# Tuning a minibinder against a DUF1579 protein

The target is a DUF1579 domain-containing protein, possibly represented here by a single domain. Its binding site spans strands and loops that mix charged, polar and hydrophobic side chains.

Target sequence: MDGKSSISRDFDFEFGSWVVRHRRLKERLTGCDEWEEFEGTSETRPVLGGNGNVEDNLLEFPSGAYRAIALRSFDPASQKWAIWWLAATDPHQLDVPVVGSFEDGVGAFYAEDTLRSEPVSVRFLWLHTGTETPRWEQAMSSDGGKTWETNWTMDFRRA

Starting minibinder, 88 residues: MTYLENRRKFSKEGKKLLKEIIKVAGDEEKRKELVKEIRKLMREGKSSLADELYKPFNDLVNLIEDEKERKRLRRKLNRIFDKYFGNR

A model of the two together, with the target as the first chain:
Amino acid sequence: MDGKSSISRDFDFEFGSWVVRHRRLKERLTGCDEWEEFEGTSETRPVLGGNGNVEDNLLEFPSGAYRAIALRSFDPASQKWAIWWLAATDPHQLDVPVVGSFEDGVGAFYAEDTLRSEPVSVRFLWLHTGTETPRWEQAMSSDGGKTWETNWTMDFRRA
Amino acid sequence: MTYLENRRKFSKEGKKLLKEIIKVAGDEEKRKELVKEIRKLMREGKSSLADELYKPFNDLVNLIEDEKERKRLRRKLNRIFDKYFGNR
């Protein structure tokens, strides 16, 4: 074996149905410390013969319910995942994918994107994935990754 | 429908913010020009709205001479755009 797997079980922990506690910062990259909290659900199932998955999300924003999916795909050649987001509020527009991998139980995924027409870096972190309460975080950087502001967290528990 | 509802809510909050800025922005001639541009963009409702609309809105906020009011209204501007156009 060449040390590279043709399949990945990195996201197996997330398969199934979850209740999710969301926290989102009210402003991003302004020094804001005000958050909103809300509940949601998540259902993830394998696709692409096991080297992909789709997570179907319901988010109960205070301003109204919101539906979105995360589509994930593993590339055996690079040993990395790409993750796309598609929201019902912009149904023909996939977000720029984050790309990354898991090391030592922590998933780290990155993209370059824009916020209010300015370039930003985006980071996803998957944490506590071997536990009953996995956690996901999003952060953004305006200085090329030297500092990061977490602006969205999800805490999962089995439904 | 969440797409149409999102756009309706943005329009309502955006118009309210615009009224607040107009009350305190200086440079009457430039203010009128920017307000006309903002209202046109908001009526058109294109998918690229956020990219095209933020700059003239921010330019309008920059016409506020009082530093405290300028900062307060820029914060409101950023929150509205992050809320309705932040897809992540």
């Amino acid at each position: 074996m060449d040390g590279k797997s043709s399949i990945s079980r990195d996201f197996d922990f997330e398969f199934g149905s979850w209740v999710v506690r969301h926290r989102r910062l009210k402003e991003r990259l302004t020094g804001c410390d005000e958050w909103e909290e809300f509940e949601g659900t998540s259902e993830t199932r394998p696709v692409l013969g096991g080297n992909g998955n789709v997570e179907d999300n319901l988010l109960e924003f205070p301003s109204g319910a919101y539906r979105a999916i995360a589509l994930r795909s593993f590339d055996p050649a690079s040993q990395k995942w790409a993750i796309w987001w598609l929201a019902a509020t912009d149904p023909h527009q996939l977000d720029v994918p984050v790309v990354g991998s898991f090391e030592d139980g922590v998933g780290a995924f990155y993209a370059e994107d824009t916020l209010r027409s300015e370039p930003v870096s985006v980071r996803f972190l998957w944490l506590h994935t071997g536990t009953e309460t996995p956690r996901w975080e999003q952060a953004m950087s305006s200085d090329g990754g030297k500092t990061w502001e977490t602006n969205w967290t999800m805490d999962f528990r089995r439904a | 429908m969440t797409y149409l509802e999102n756009r309706r809510k943005f329009s309502k909050e955006g118009k309210k913010l615009l009224k607040e800025i107009i009350k305190v922005a200086g440079d009457e001639e430039k203010r009128k020009e920017l307000v006309k541009e903002i209202r046109k963009l908001m009526r058109e409702g294109k998918s690229s709205l956020a990219d095209e609309l933020y700059k003239p809105f921010n330019d309008l906020v920059n016409l506020i001479e009082d530093e405290k009011e300028r900062k307060r209204l820029r914060r409101k501007l950023n929150r509205i755009f992050d809320k309705y156009f932040g897809n992540r």

Every structure and binding outcome here comes from computation rather than experiment.

## Trial 1

Q: Imagine a binder that differs from the starting design only by R79I. How does its affinity compare?

A: Its predicted affinity is higher, and it becomes the running best. In binder helix 4, Arg79 forms salt bridges with target Glu27 and Glu34 while lying against Lys26. Isoleucine only grazes Lys26 and Glu27, but binder Arg75 gains a bridge to Glu34 and binder Asn78 a hydrogen bond to Glu27. Removing a positive charge beside the lysine may help, with neighbors taking over the glutamates.

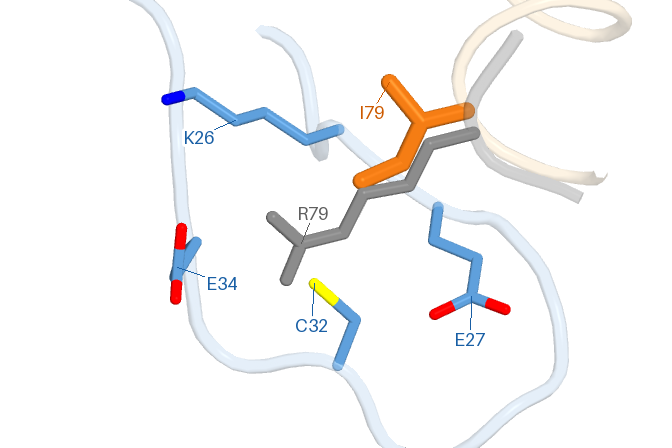
R79I near target Lys26, Glu27 and Glu34, with the old side chain gray, the new one orange and target residues blue. Dashes in these pictures mark polar contacts in a single prediction; the text counts only contacts that most of the models share.

## Trial 2

Q: Where does the N6F variant land relative to the running best?

A: Above it in predicted binding, so N6F is carried forward. Like asparagine, phenylalanine in helix 1 rests against target Thr89, and binder Met1 now meets target Gly64. The ring plausibly offers the threonine's methyl group more nonpolar surface.

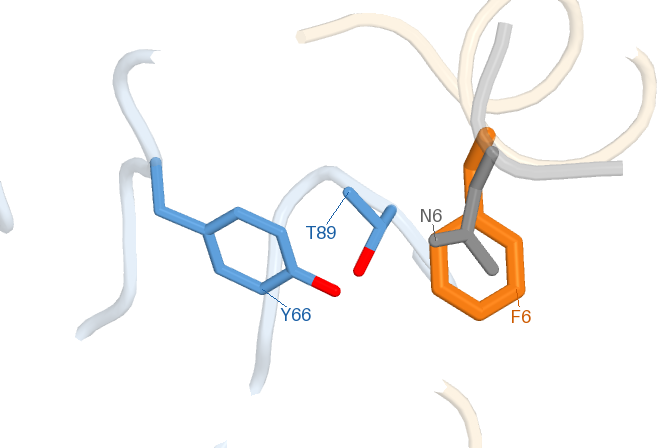
N6F near target Tyr66 and Thr89.

## Trial 3

Q: How does D51Q + K83A perform against the running best?

A: It is predicted to roughly match it, and neither substitution is kept. Position 51 in helix 3 hydrogen-bonds to target Ser117 through its backbone, which glutamine preserves. In helix 4, Lys83 only brushes target Arg24 and Ser63, and alanine still brushes Arg24, so little seems to be lost.

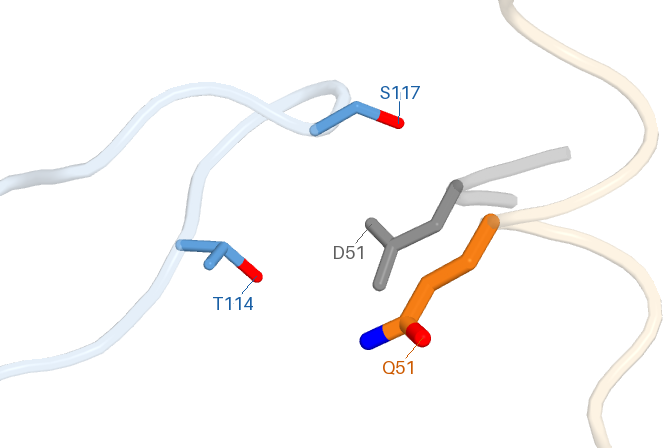
D51Q near target Thr114 and Ser117.

## Trial 4

Q: Does R75T + D82G improve binding to the target?

A: No, predicted binding is far worse. In helix 4, Arg75 pairs with target Glu27 and Glu34, while Asp82 pairs with target Arg116 and hydrogen-bonds to the Arg28 backbone. Both charges disappear, and the variant cannot be placed reliably on the target. Either substitution could be responsible.

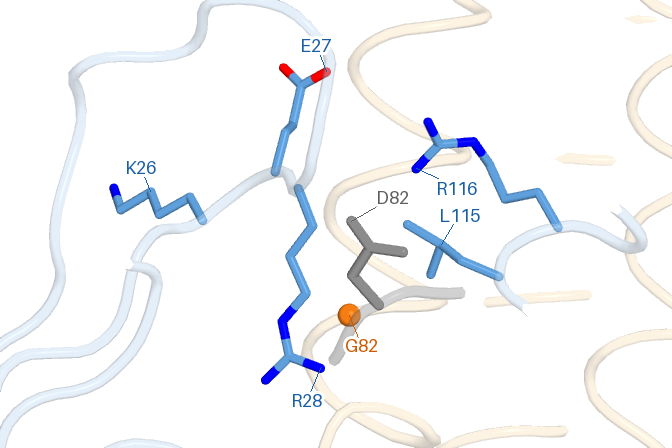
D82G near target Glu27, Arg28 and Arg116.

## Trial 5

Q: Good or bad for binding: R75N?

A: Very bad, by prediction, with no dependable bound arrangement. Asparagine is short and neutral, so it cannot reproduce the arginine's salt bridges to target Glu27 and Glu34. This suggests that Arg75 anchors the running best.

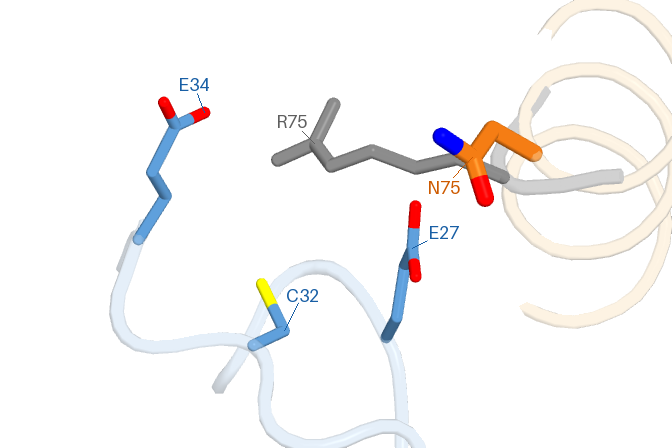
R75N near target Glu27, Cys32 and Glu34.

## Trial 6

Q: Suppose the running best changes only by I79R. How does its affinity compare?

A: Predicted affinity is lower, so Ile79 stays. Isoleucine lies against target Glu27. Arginine bridges to Glu27 and Glu34 but brings its charge close to target Lys26. Meanwhile, binder Arg75 loses both bridges and binder Asn78 its hydrogen bond to Glu27. The new salt bridges apparently cost more than they return.

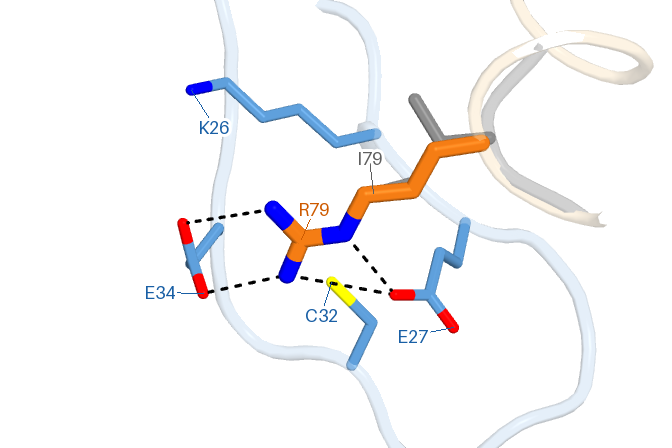
I79R near target Lys26, Glu27 and Glu34.

## Trial 7

Q: Where does G86E land relative to the running best?

A: Far below it in predicted binding. Gly86, in the loop after helix 4, makes only glancing contact with target Arg28, and the variant has no convincing placement. The contacts do not explain this, though the loop may need glycine's flexibility or small size.

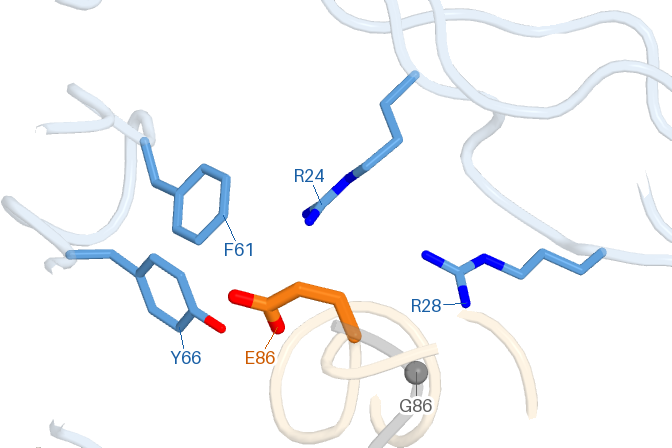
G86E near target Arg24, Arg28, Phe61 and Tyr66.

## Trial 8

Q: How does N78Q fare against the running best?

A: It is predicted to underperform badly. Asn78 in helix 4 nestles against target Glu27 and Arg116, hydrogen-bonding to both. Glutamine keeps the amide, yet yields no reliable complex. Its extra methylene may put that polar group in an awkward place.

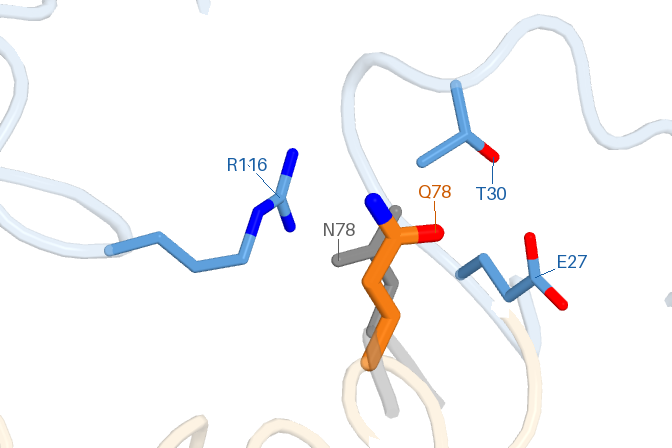
N78Q near target Glu27, Thr30 and Arg116.

## Trial 9

Q: Does K83A alone improve binding?

A: No, it is roughly neutral in prediction and is not kept. Alanine retains the faint contact with target Arg24 and loses the one with Ser63. As trial 3 suggests, the lysine seems to contribute little.

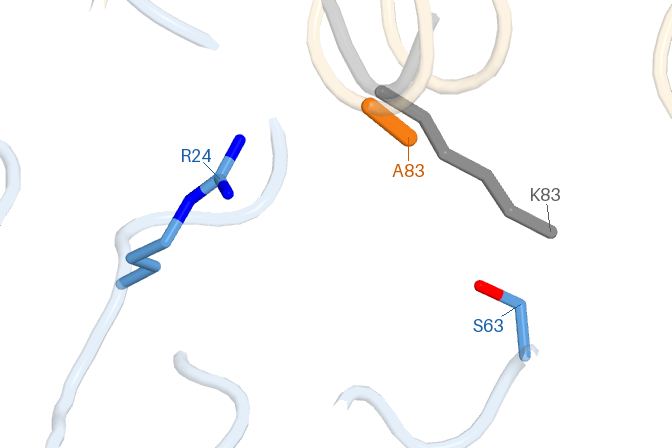
K83A near target Arg24 and Ser63.

## Trial 10

Q: Good or bad for binding: N78L + I79R?

A: Bad, according to the prediction. Leu78 still lies against target Arg116 but lacks both of asparagine's hydrogen bonds. Arg79 again bridges target Glu27 and Glu34 close to the like-charged Lys26. Elsewhere, the binder gains packing with target Asp90 and Arg116 but loses hydrogen bonds to Ala65 and Ser117. Because I79R is unfavorable alone, leucine's share is unclear.

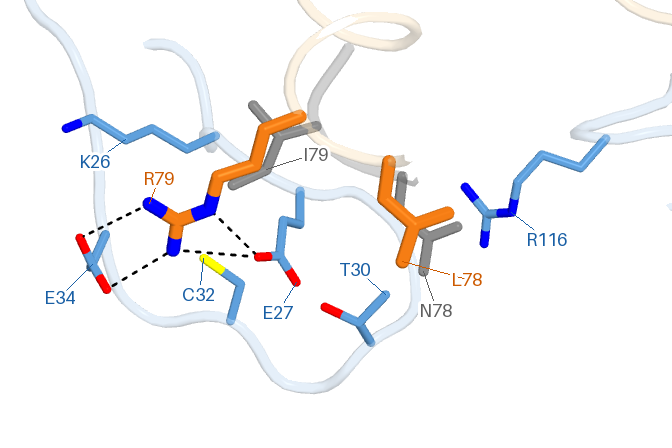
N78L + I79R near target Lys26, Glu27, Glu34 and Arg116.

## Trial 11

Q: Imagine the running best with only D82W added. How does its affinity compare?

A: Predicted affinity is much lower. Tryptophan spreads across target Arg24, Lys26 and Arg28, with hydrogen bonds to Arg24 and the Leu25 backbone. However, it gives up aspartate's salt bridge to Arg116 and bond to the Arg28 backbone. Binder Asn78 also releases Arg116, and binder Asp51 loses its bond to target Ser117. Extra packing appears unable to replace this polar network.

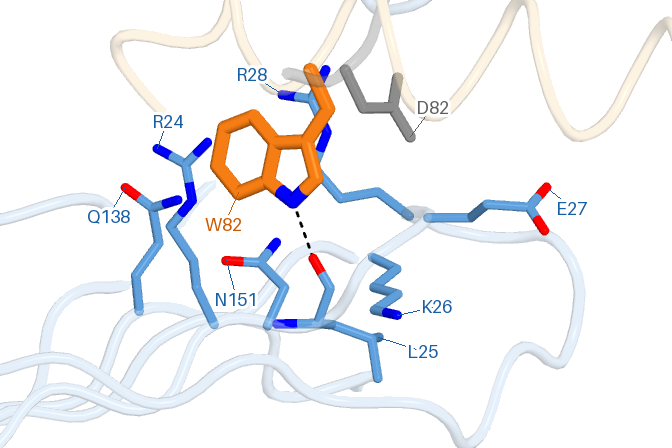
D82W near target Arg24, Leu25, Lys26 and Arg28.

## Trial 12

Q: Where does N78D + D82S land relative to the running best?

A: Far below it in predicted binding, with no trustworthy placement. Aspartate at 78 would put a negative charge beside target Glu27, where asparagine makes a hydrogen bond. Serine at 82 cannot form the salt bridge with target Arg116. Either or both may matter.

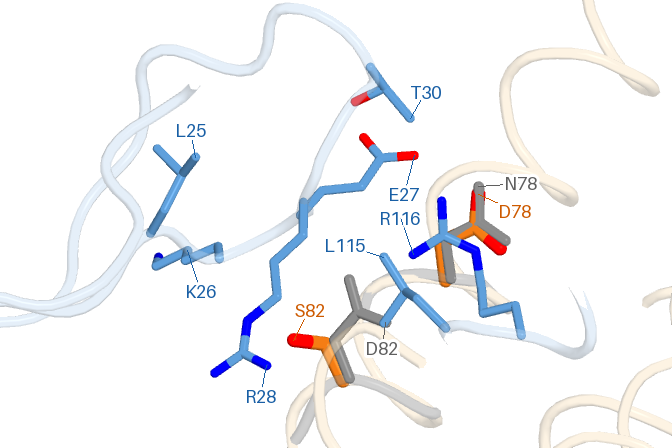
N78D + D82S laid onto the earlier design's pose, near target Glu27, Arg28 and Arg116.

## Trial 13

Q: How does K9Q + N78E perform against the running best?

A: It is expected to fall far short, and its bound position is uncertain. Lys9 in helix 1 hydrogen-bonds to the backbone of target Ser63, which glutamine may not manage. Glutamate at 78 could repel target Glu27, one of asparagine's partners. The two effects cannot be separated here.

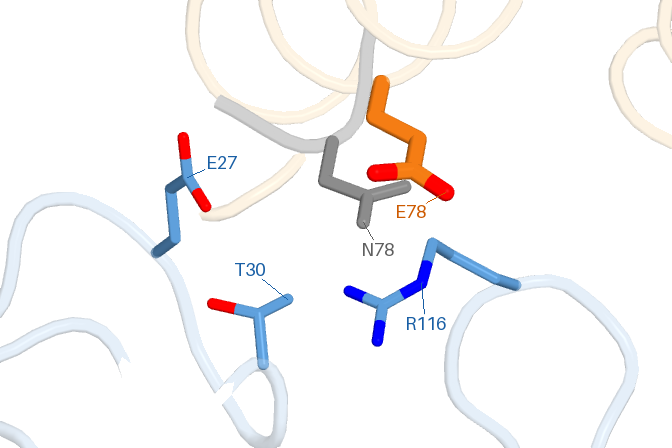
N78E near target Glu27, Thr30 and Arg116.

## Trial 14

Q: Does F6H + Y54E improve binding?

A: No, predicted binding is much worse, and no clear complex emerges. Phe6 rests on target Thr89, and Tyr54 in helix 3 on target Arg116. Both replacements are more polar and may weaken this packing, even though glutamate could in principle pair with arginine. Neither is tested alone.

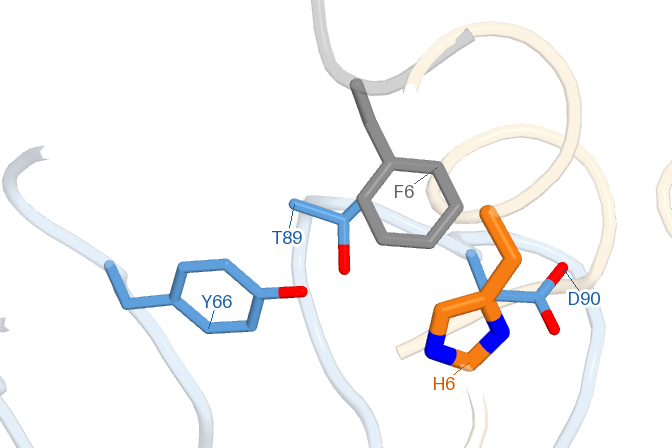
F6H laid onto the earlier design's pose, near target Tyr66, Thr89 and Asp90.

## Trial 15

Q: Good or bad for binding: P56A + K83Y?

A: Good, by prediction, and both are carried forward. Where lysine only skims target Arg24 and Ser63, tyrosine sets its ring against Phe61 and hydrogen-bonds to Ser63. Position 56 has no consistent target contact before or after, but replacing proline may steady helix 3. The gain therefore belongs to the pair.

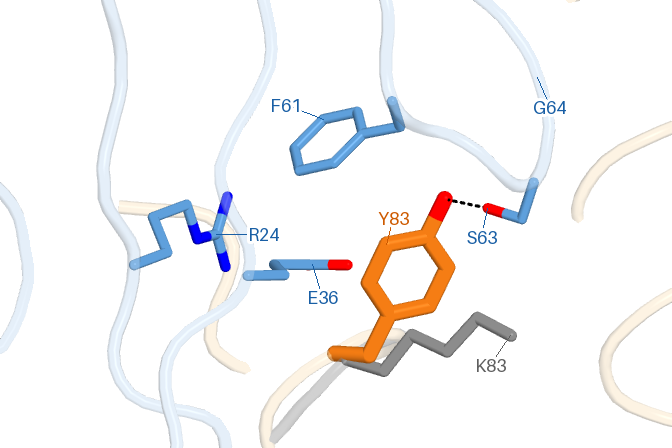
K83Y near target Arg24, Phe61 and Ser63.

## The final design

The overall best carries R79I + N6F + P56A + K83Y. Its predicted binding is far better than the starting design's, and its interface is modelled with confidence.

Final sequence: MTYLEFRRKFSKEGKKLLKEIIKVAGDEEKRKELVKEIRKLMREGKSSLADELYKAFNDLVNLIEDEKERKRLRRKLNIIFDYYFGNR

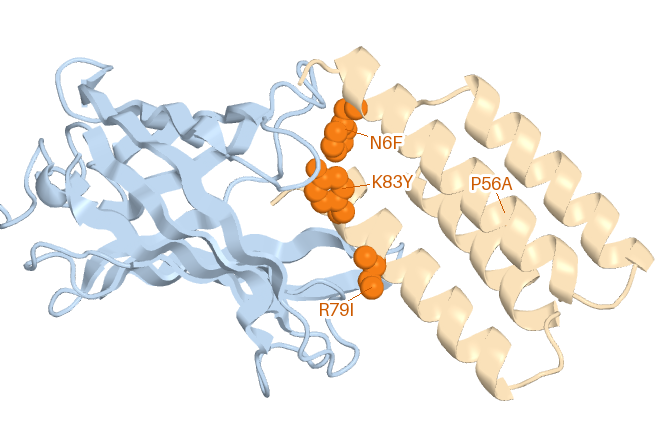
The final complex, with the target pale blue, the binder pale orange and side chains that differ from the start as orange spheres.

## What this target wants

The predictions favor a polar core on binder helix 4: a long, positive Arg75 for target Glu34, a short amide at Asn78 between target Glu27 and Arg116, and an acidic Asp82 for target Arg116 and the Arg28 backbone. Beside these, they prefer nonpolar isoleucine to arginine at 79, next to target Lys26.

Around that core, they favor aromatic packing: binder Phe6 on target Thr89 and, together with Ala56, binder Tyr83 on target Phe61. Binder Tyr54 and Lys9 also contact the target, but neither is varied alone. Binder Arg88 bridges target Asp95 and Asp113, though its importance is untested.

The predictions argue against removing the charge at binder position 75, lengthening the amide at 78, putting tryptophan at 82 or replacing Gly86 with glutamate. Acids at 78 and small neutral residues at 82 also fare poorly, although they appear only in pairs of substitutions.